Q: What chemical problem does the Hpt domain-containing protein from Bryocella elongata pose for a nanobody?

A: The site is mostly helical and mixes acidic side chains with histidines, an arginine and nonpolar patches. A binder has to cover the greasy parts while accommodating the charges beside them. All structures and binding changes here are computed, and none is confirmed by measurement.

Q: These are the sequences, numbered sequentially rather than by an antibody scheme.

Target: MTVPTETQDQLRIMMMAIWERNLPLMRERLDLLDRATLAVEEGSLAPELRSEAASTAHKLAGSLGMYGYAEGTDLARHLEHALAGPDDINAVEMHDLTKALRETLGL

Starting nanobody: EVQLVESGGGLVQAGGSLGLSCSASGLIFSLGLNGWYRQAPGKQREFVARIMRSGKTNYADTVKGRFTISRDNAKNTVYLQMNSLKPEDTAVYYCSSTNSEEGPYWGQGTLVTVSS

The two are predicted to dock like this:
Amino acid sequence: MTVPTETQDQLRIMMMAIWERNLPLMRERLDLLDRATLAVEEGSLAPELRSEAASTAHKLAGSLGMYGYAEGTDLARHLEHALAGPDDINAVEMHDLTKALRETLGL
Amino acid sequence: EVQLVESGGGLVQAGGSLGLSCSASGLIFSLGLNGWYRQAPGKQREFVARIMRSGKTNYADTVKGRFTISRDNAKNTVYLQMNSLKPEDTAVYYCSSTNSEEGPYWGQGTLVTVSS
């Protein structure tokens, strides 16, 4: 069933408003990923922070997909799997992915 | 079975150029995030370039203006054109692929050696 153009515009406007209301949460999530990245770079990533960062990346992937940020979803999924995988944390990869996420989102 | 295979590595003089390619089976590059990373002896792997499903690209600051990532969707192949090569670019280069359902997958790597 094809949605009329006017209804599609109204849905788009509503989704943009919901996105804007959720920007503080998205920034909090990115800030947590930055803290985890710094901890990896310093050789001090605690298991609890690693687990929280993986969960945060998972939530970002879900949220970004809902708002139509497919490229952000791809980046967040890559980061989630890097964090959730076995013992091989790559600090440069984390830094790069988190930076790319901020740039993709304009945050 | 997903397989990523890099090729095109070799020995090149500083200032020269080299083209790398990455072919995939078991996944479609255009449906995801594709990237090149490199690892020099004794160092951690570092980001070089990525191309997103939209075709948008990103580069590490150290390679901007010298390296170009591209993708041929018909051949399911990702490329890295490296120009103005420096000894500091010596590394094993890896391609990667991630999408919303699978990955990241990594190739086995191809060695690039840049001599002075």

What does the replacement E102R in the nanobody's CDR3 do?

A: It is predicted to weaken binding. E102 only grazes target R77, and the variant has no reliable pose. Arginine may be repelled by R77.

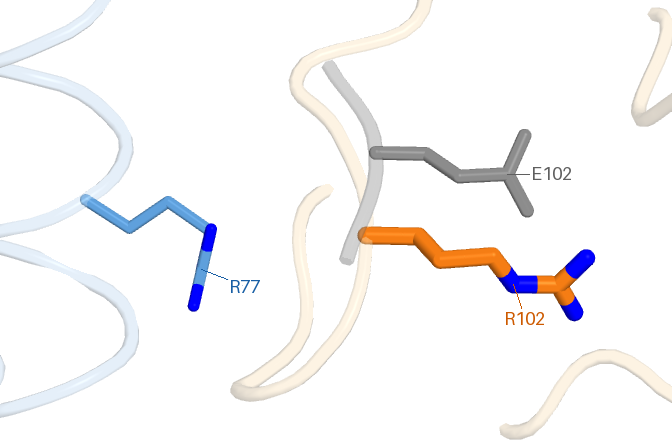
E102R beside target R77, with the old side chain gray, the new one orange and target residues blue. The close-ups each come from a single predicted structure, whose polar contacts are dashed; only those that persist from model to model count as bonds in the text.

Q: And S54Q, in CDR2?

A: Predicted affinity is lower. S54 hydrogen-bonds to target E71, including through its backbone. The variant's placement is uncertain, but glutamine may be too long to preserve that arrangement.

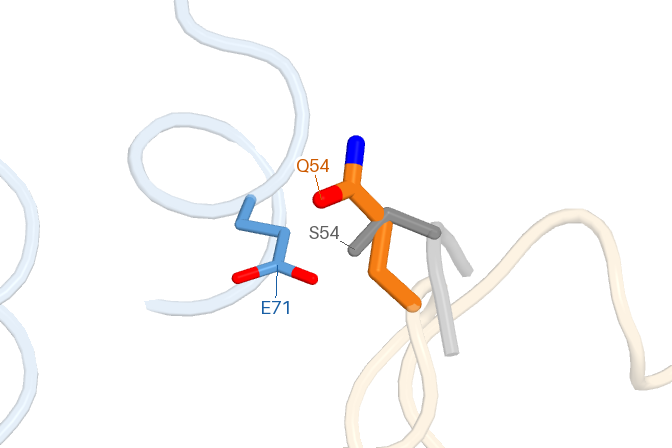
S54Q with target E71.

Q: What about R53Y in CDR2 together with T98N in CDR3?

A: The pair is expected to hurt. R53 forms a salt bridge with target D74 and rests against A70, while T98 packs and hydrogen-bonds with H78. Tyrosine cannot keep the salt bridge, but no dependable pose emerges, and neither replacement can be blamed alone.

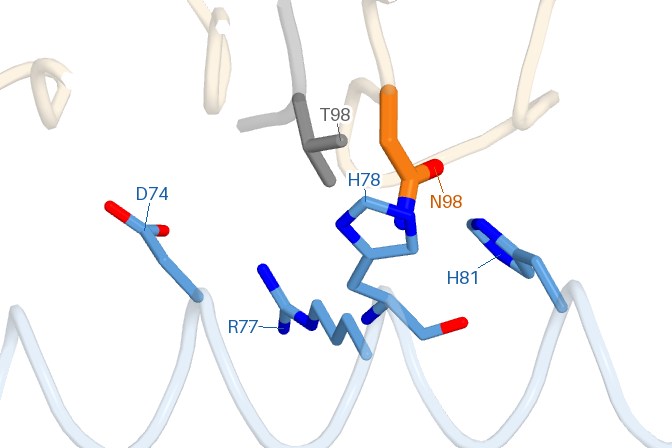
T98N with target D74, R77, H78 and H81.

Q: How does L33Q in CDR1 fare?

A: It is a poorer predicted binder. L33 nestles against target D74, L75 and H78. The variant is not placed convincingly; a polar amide presumably suits this patch less than leucine does.

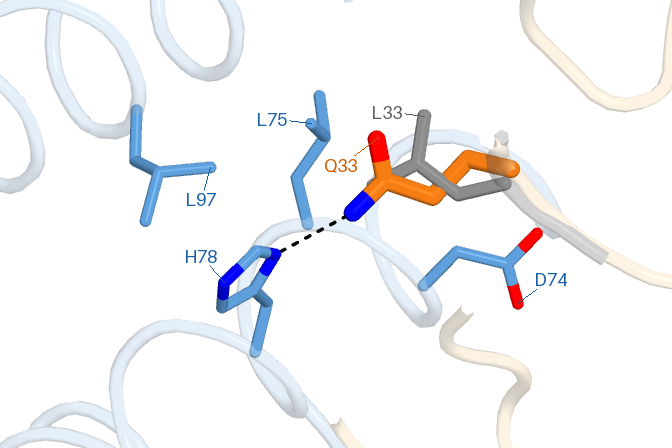
L33Q with target D74, L75, H78 and L97.

Q: What about P104L, in CDR3?

A: It is predicted to strengthen binding. Proline lies against target H81, whereas leucine also reaches H78. That wider nonpolar coverage seems to outweigh a lost backbone hydrogen bond between binder N99 and target R77. This design becomes the incumbent, the best so far and the basis for further replacements.

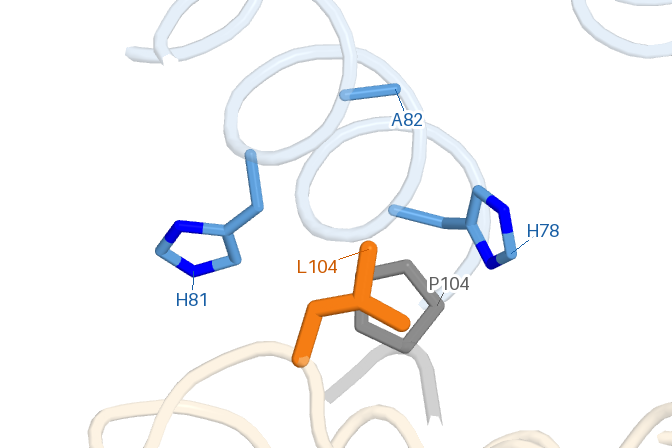
P104L with target H78, H81 and A82.

Q: What does M52E do in CDR2?

A: It is expected to reduce affinity. M52 packs against target E71, so glutamate would probably bring two negative charges together, although the variant's pose is unresolved.

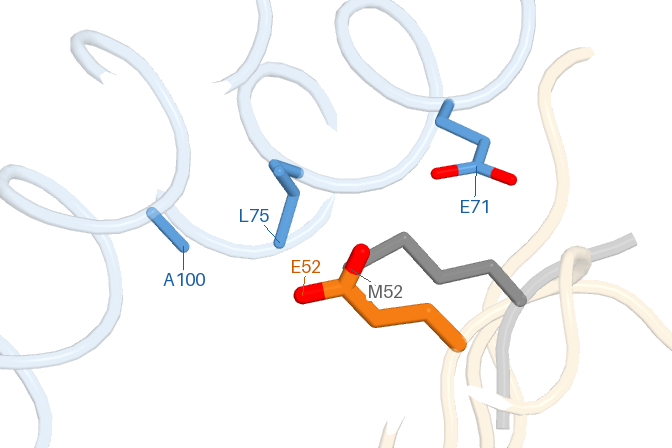
M52E with target E71, L75 and A100.

Q: And R50V, in the same loop?

A: Predicted affinity is far lower. R50 forms a salt bridge with target D96, which short, neutral valine cannot supply. That is a likely cause, though no trustworthy pose shows it.

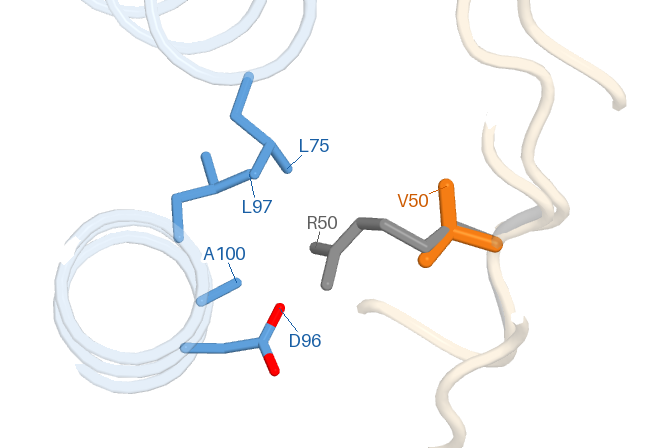
R50V laid onto the earlier design's pose, with target L75, D96, L97 and A100.

Q: How does M52F compare?

A: It is expected to enhance affinity greatly. Methionine touches target E71, while phenylalanine spreads across E71, D74 and L75, suggesting that a broad nonpolar ring fits this surface. Binder Q44 gains contact with target V92, and binder R53 gains a backbone hydrogen bond to D74 but approaches the like-charged R77. Binder S54 and S100 lose backbone hydrogen bonds to E71 and R77, respectively. The incumbent now carries P104L and M52F.

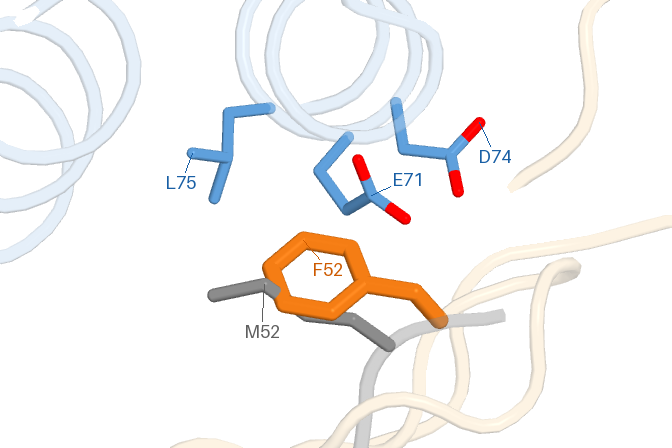
M52F with target E71, D74 and L75.

Q: What about R50M?

A: It is predicted to weaken binding sharply. In the incumbent, R50 lies against target L75 as well as pairing with D96. The variant has no reliable pose. Methionine offers length that valine lacks, so the two results suggest that the positive charge matters.

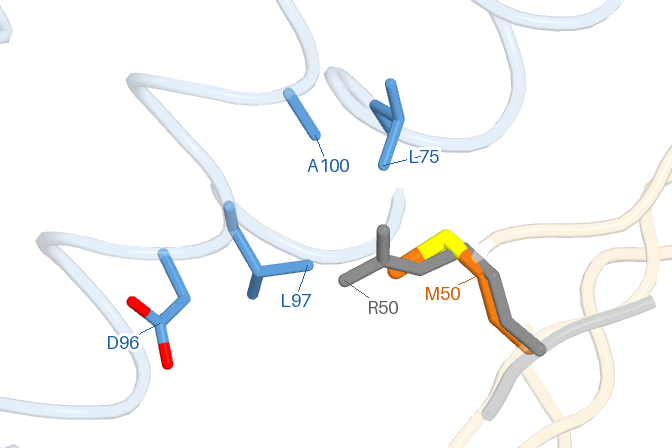
R50M with target L75, D96, L97 and A100.

Q: And F52H?

A: This is a much poorer predicted binder, with an uncertain placement. Histidine is also aromatic, but it is smaller and more polar, and probably cannot match phenylalanine's coverage of target E71, D74 and L75.

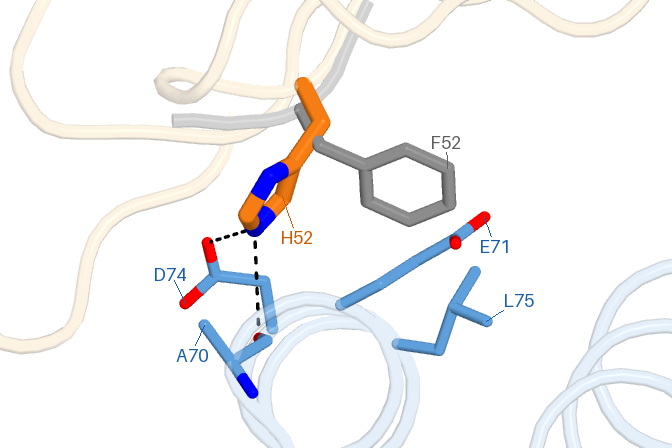
F52H with target A70, E71, D74 and L75.

Q: What does G103Y do in CDR3?

A: Predicted affinity is essentially unchanged. Glycine and tyrosine both merely brush target H81, so the ring appears to add little. Binder Q44 gains contact with target N90 and E102 a backbone hydrogen bond to H81, while binder T98 loses contact with R77. The incumbent stays.

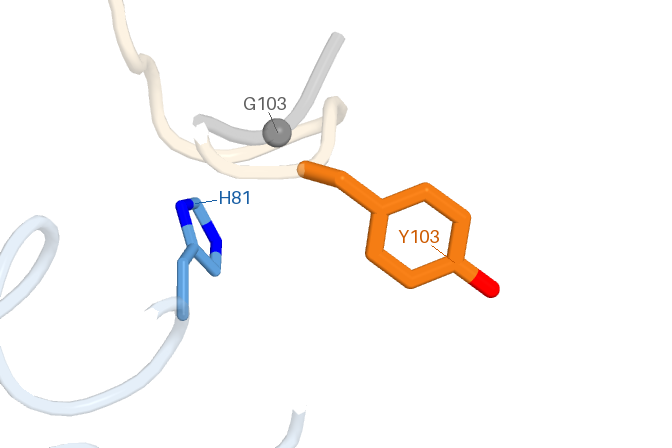
G103Y with target H81.

Q: What about L104F?

A: It is expected to hurt considerably. In the incumbent, L104 sits against target H78 and A82; phenylalanine keeps only H78. Binder Y37 also loses contact with H78, and T98 with R77. The rigid ring may fit poorly and disturb its neighbors.

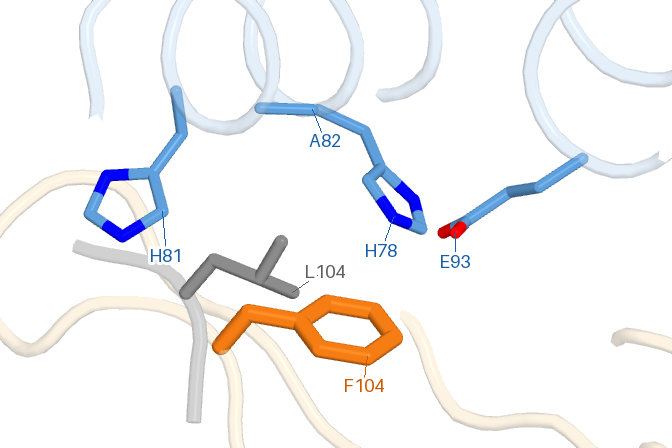
L104F with target H78, H81, A82 and E93.

Q: And F52N combined with L104H?

A: Predicted affinity is much lower. Polar side chains replace both the ring covering target E71, D74 and L75 and the leucine against H78 and A82. Lost nonpolar packing is a plausible cause, but the pose is unresolved and the two effects cannot be separated.

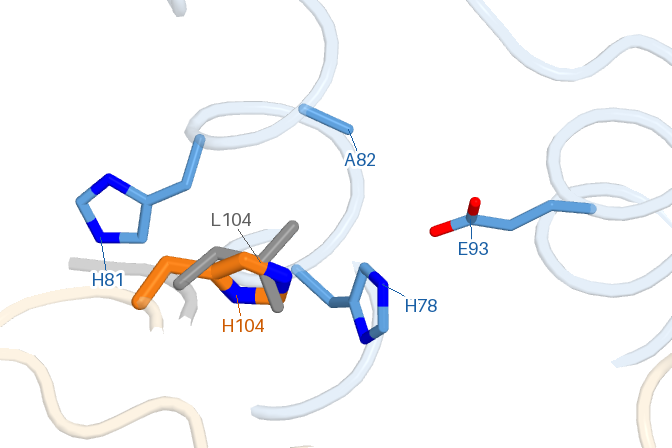
L104H laid onto the earlier design's pose, with target H78, H81, A82 and E93.

Q: How does T98L fare?

A: It is predicted to weaken binding substantially. Threonine packs against target R77 and H78, and leucine adds H81. However, binder L33 loses contact with L75, S100 with R77, and L104 with A82. The larger side chain seems to gain its contact at the expense of the surrounding fit.

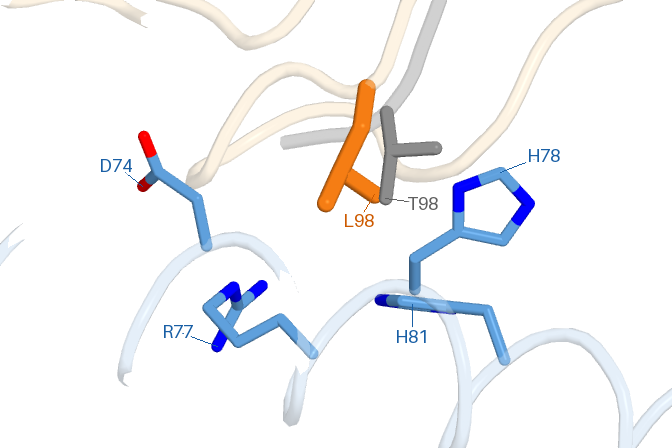
T98L with target D74, R77, H78 and H81.

Q: What about F29L in CDR1 with E101D in CDR3?

A: Together they are expected to help. Neither position touches the target consistently in the incumbent or the variant. Binder Q44 gains contact with target N90, while W106 loses contact with E93. These contacts do not explain the result, and neither replacement can be credited alone. Both join the incumbent.

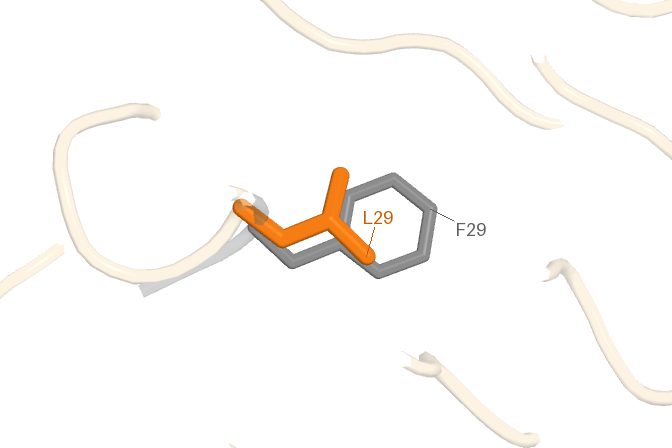
F29L, with no target residue close enough to be drawn.

Q: And L33I?

A: It is expected to reduce affinity markedly. Leucine touches target D74, L75 and H78, but isoleucine keeps only D74, and binder K56 loses its salt bridge with E71. Isoleucine branches closer to the backbone, so this result and L33Q suggest that both shape and nonpolar character matter.

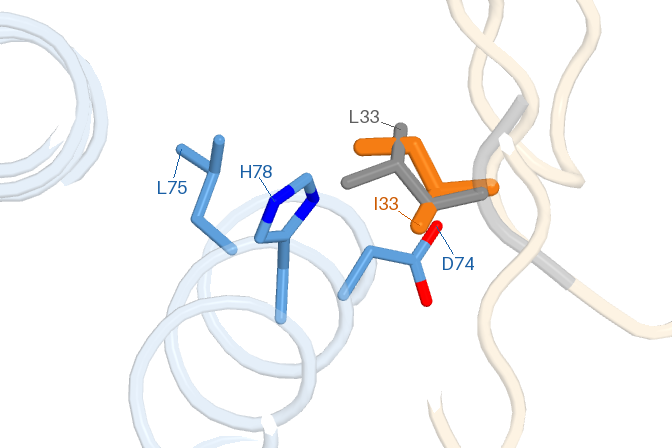
L33I with target D74, L75 and H78.

Q: Which design is best overall?

A: The incumbent carrying F29L, M52F, E101D and P104L. It is a far better predicted binder than the starting nanobody, and its interface is modelled with confidence.

Final nanobody: EVQLVESGGGLVQAGGSLGLSCSASGLILSLGLNGWYRQAPGKQREFVARIFRSGKTNYADTVKGRFTISRDNAKNTVYLQMNSLKPEDTAVYYCSSTNSDEGLYWGQGTLVTVSS

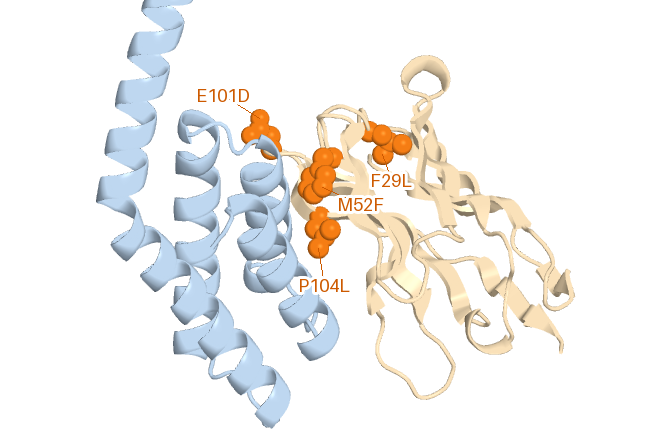
The whole final complex, with the target pale blue, the binder pale orange and side chains that differ from the start as orange spheres.

Q: What does this target want from a binder?

A: The predictions favor closely fitted nonpolar side chains: phenylalanine at binder position 52 over target E71, D74 and L75, leucine at 33 against D74, L75 and H78, and leucine at 104 against H78 and A82. Compact threonine suits position 98, beside R77, H78 and H81, and serine at 54 supplies a hydrogen bond to E71.

Around these, they favor positive charges facing the target's acids, with the clearest evidence for binder R50 and target D96. Binder R53, K56 and R45 also pair with D74, E71 and E93, respectively, though none is changed on its own. Framework residues Y37, Q44 and F47 extend the interface.

The predictions argue against neutralizing position 50, placing polar residues at 33 or 52, lengthening 54 or putting arginine at 102. Being hydrophobic is not enough either: isoleucine at 33, leucine at 98 and phenylalanine at 104 are all expected to reduce affinity sharply.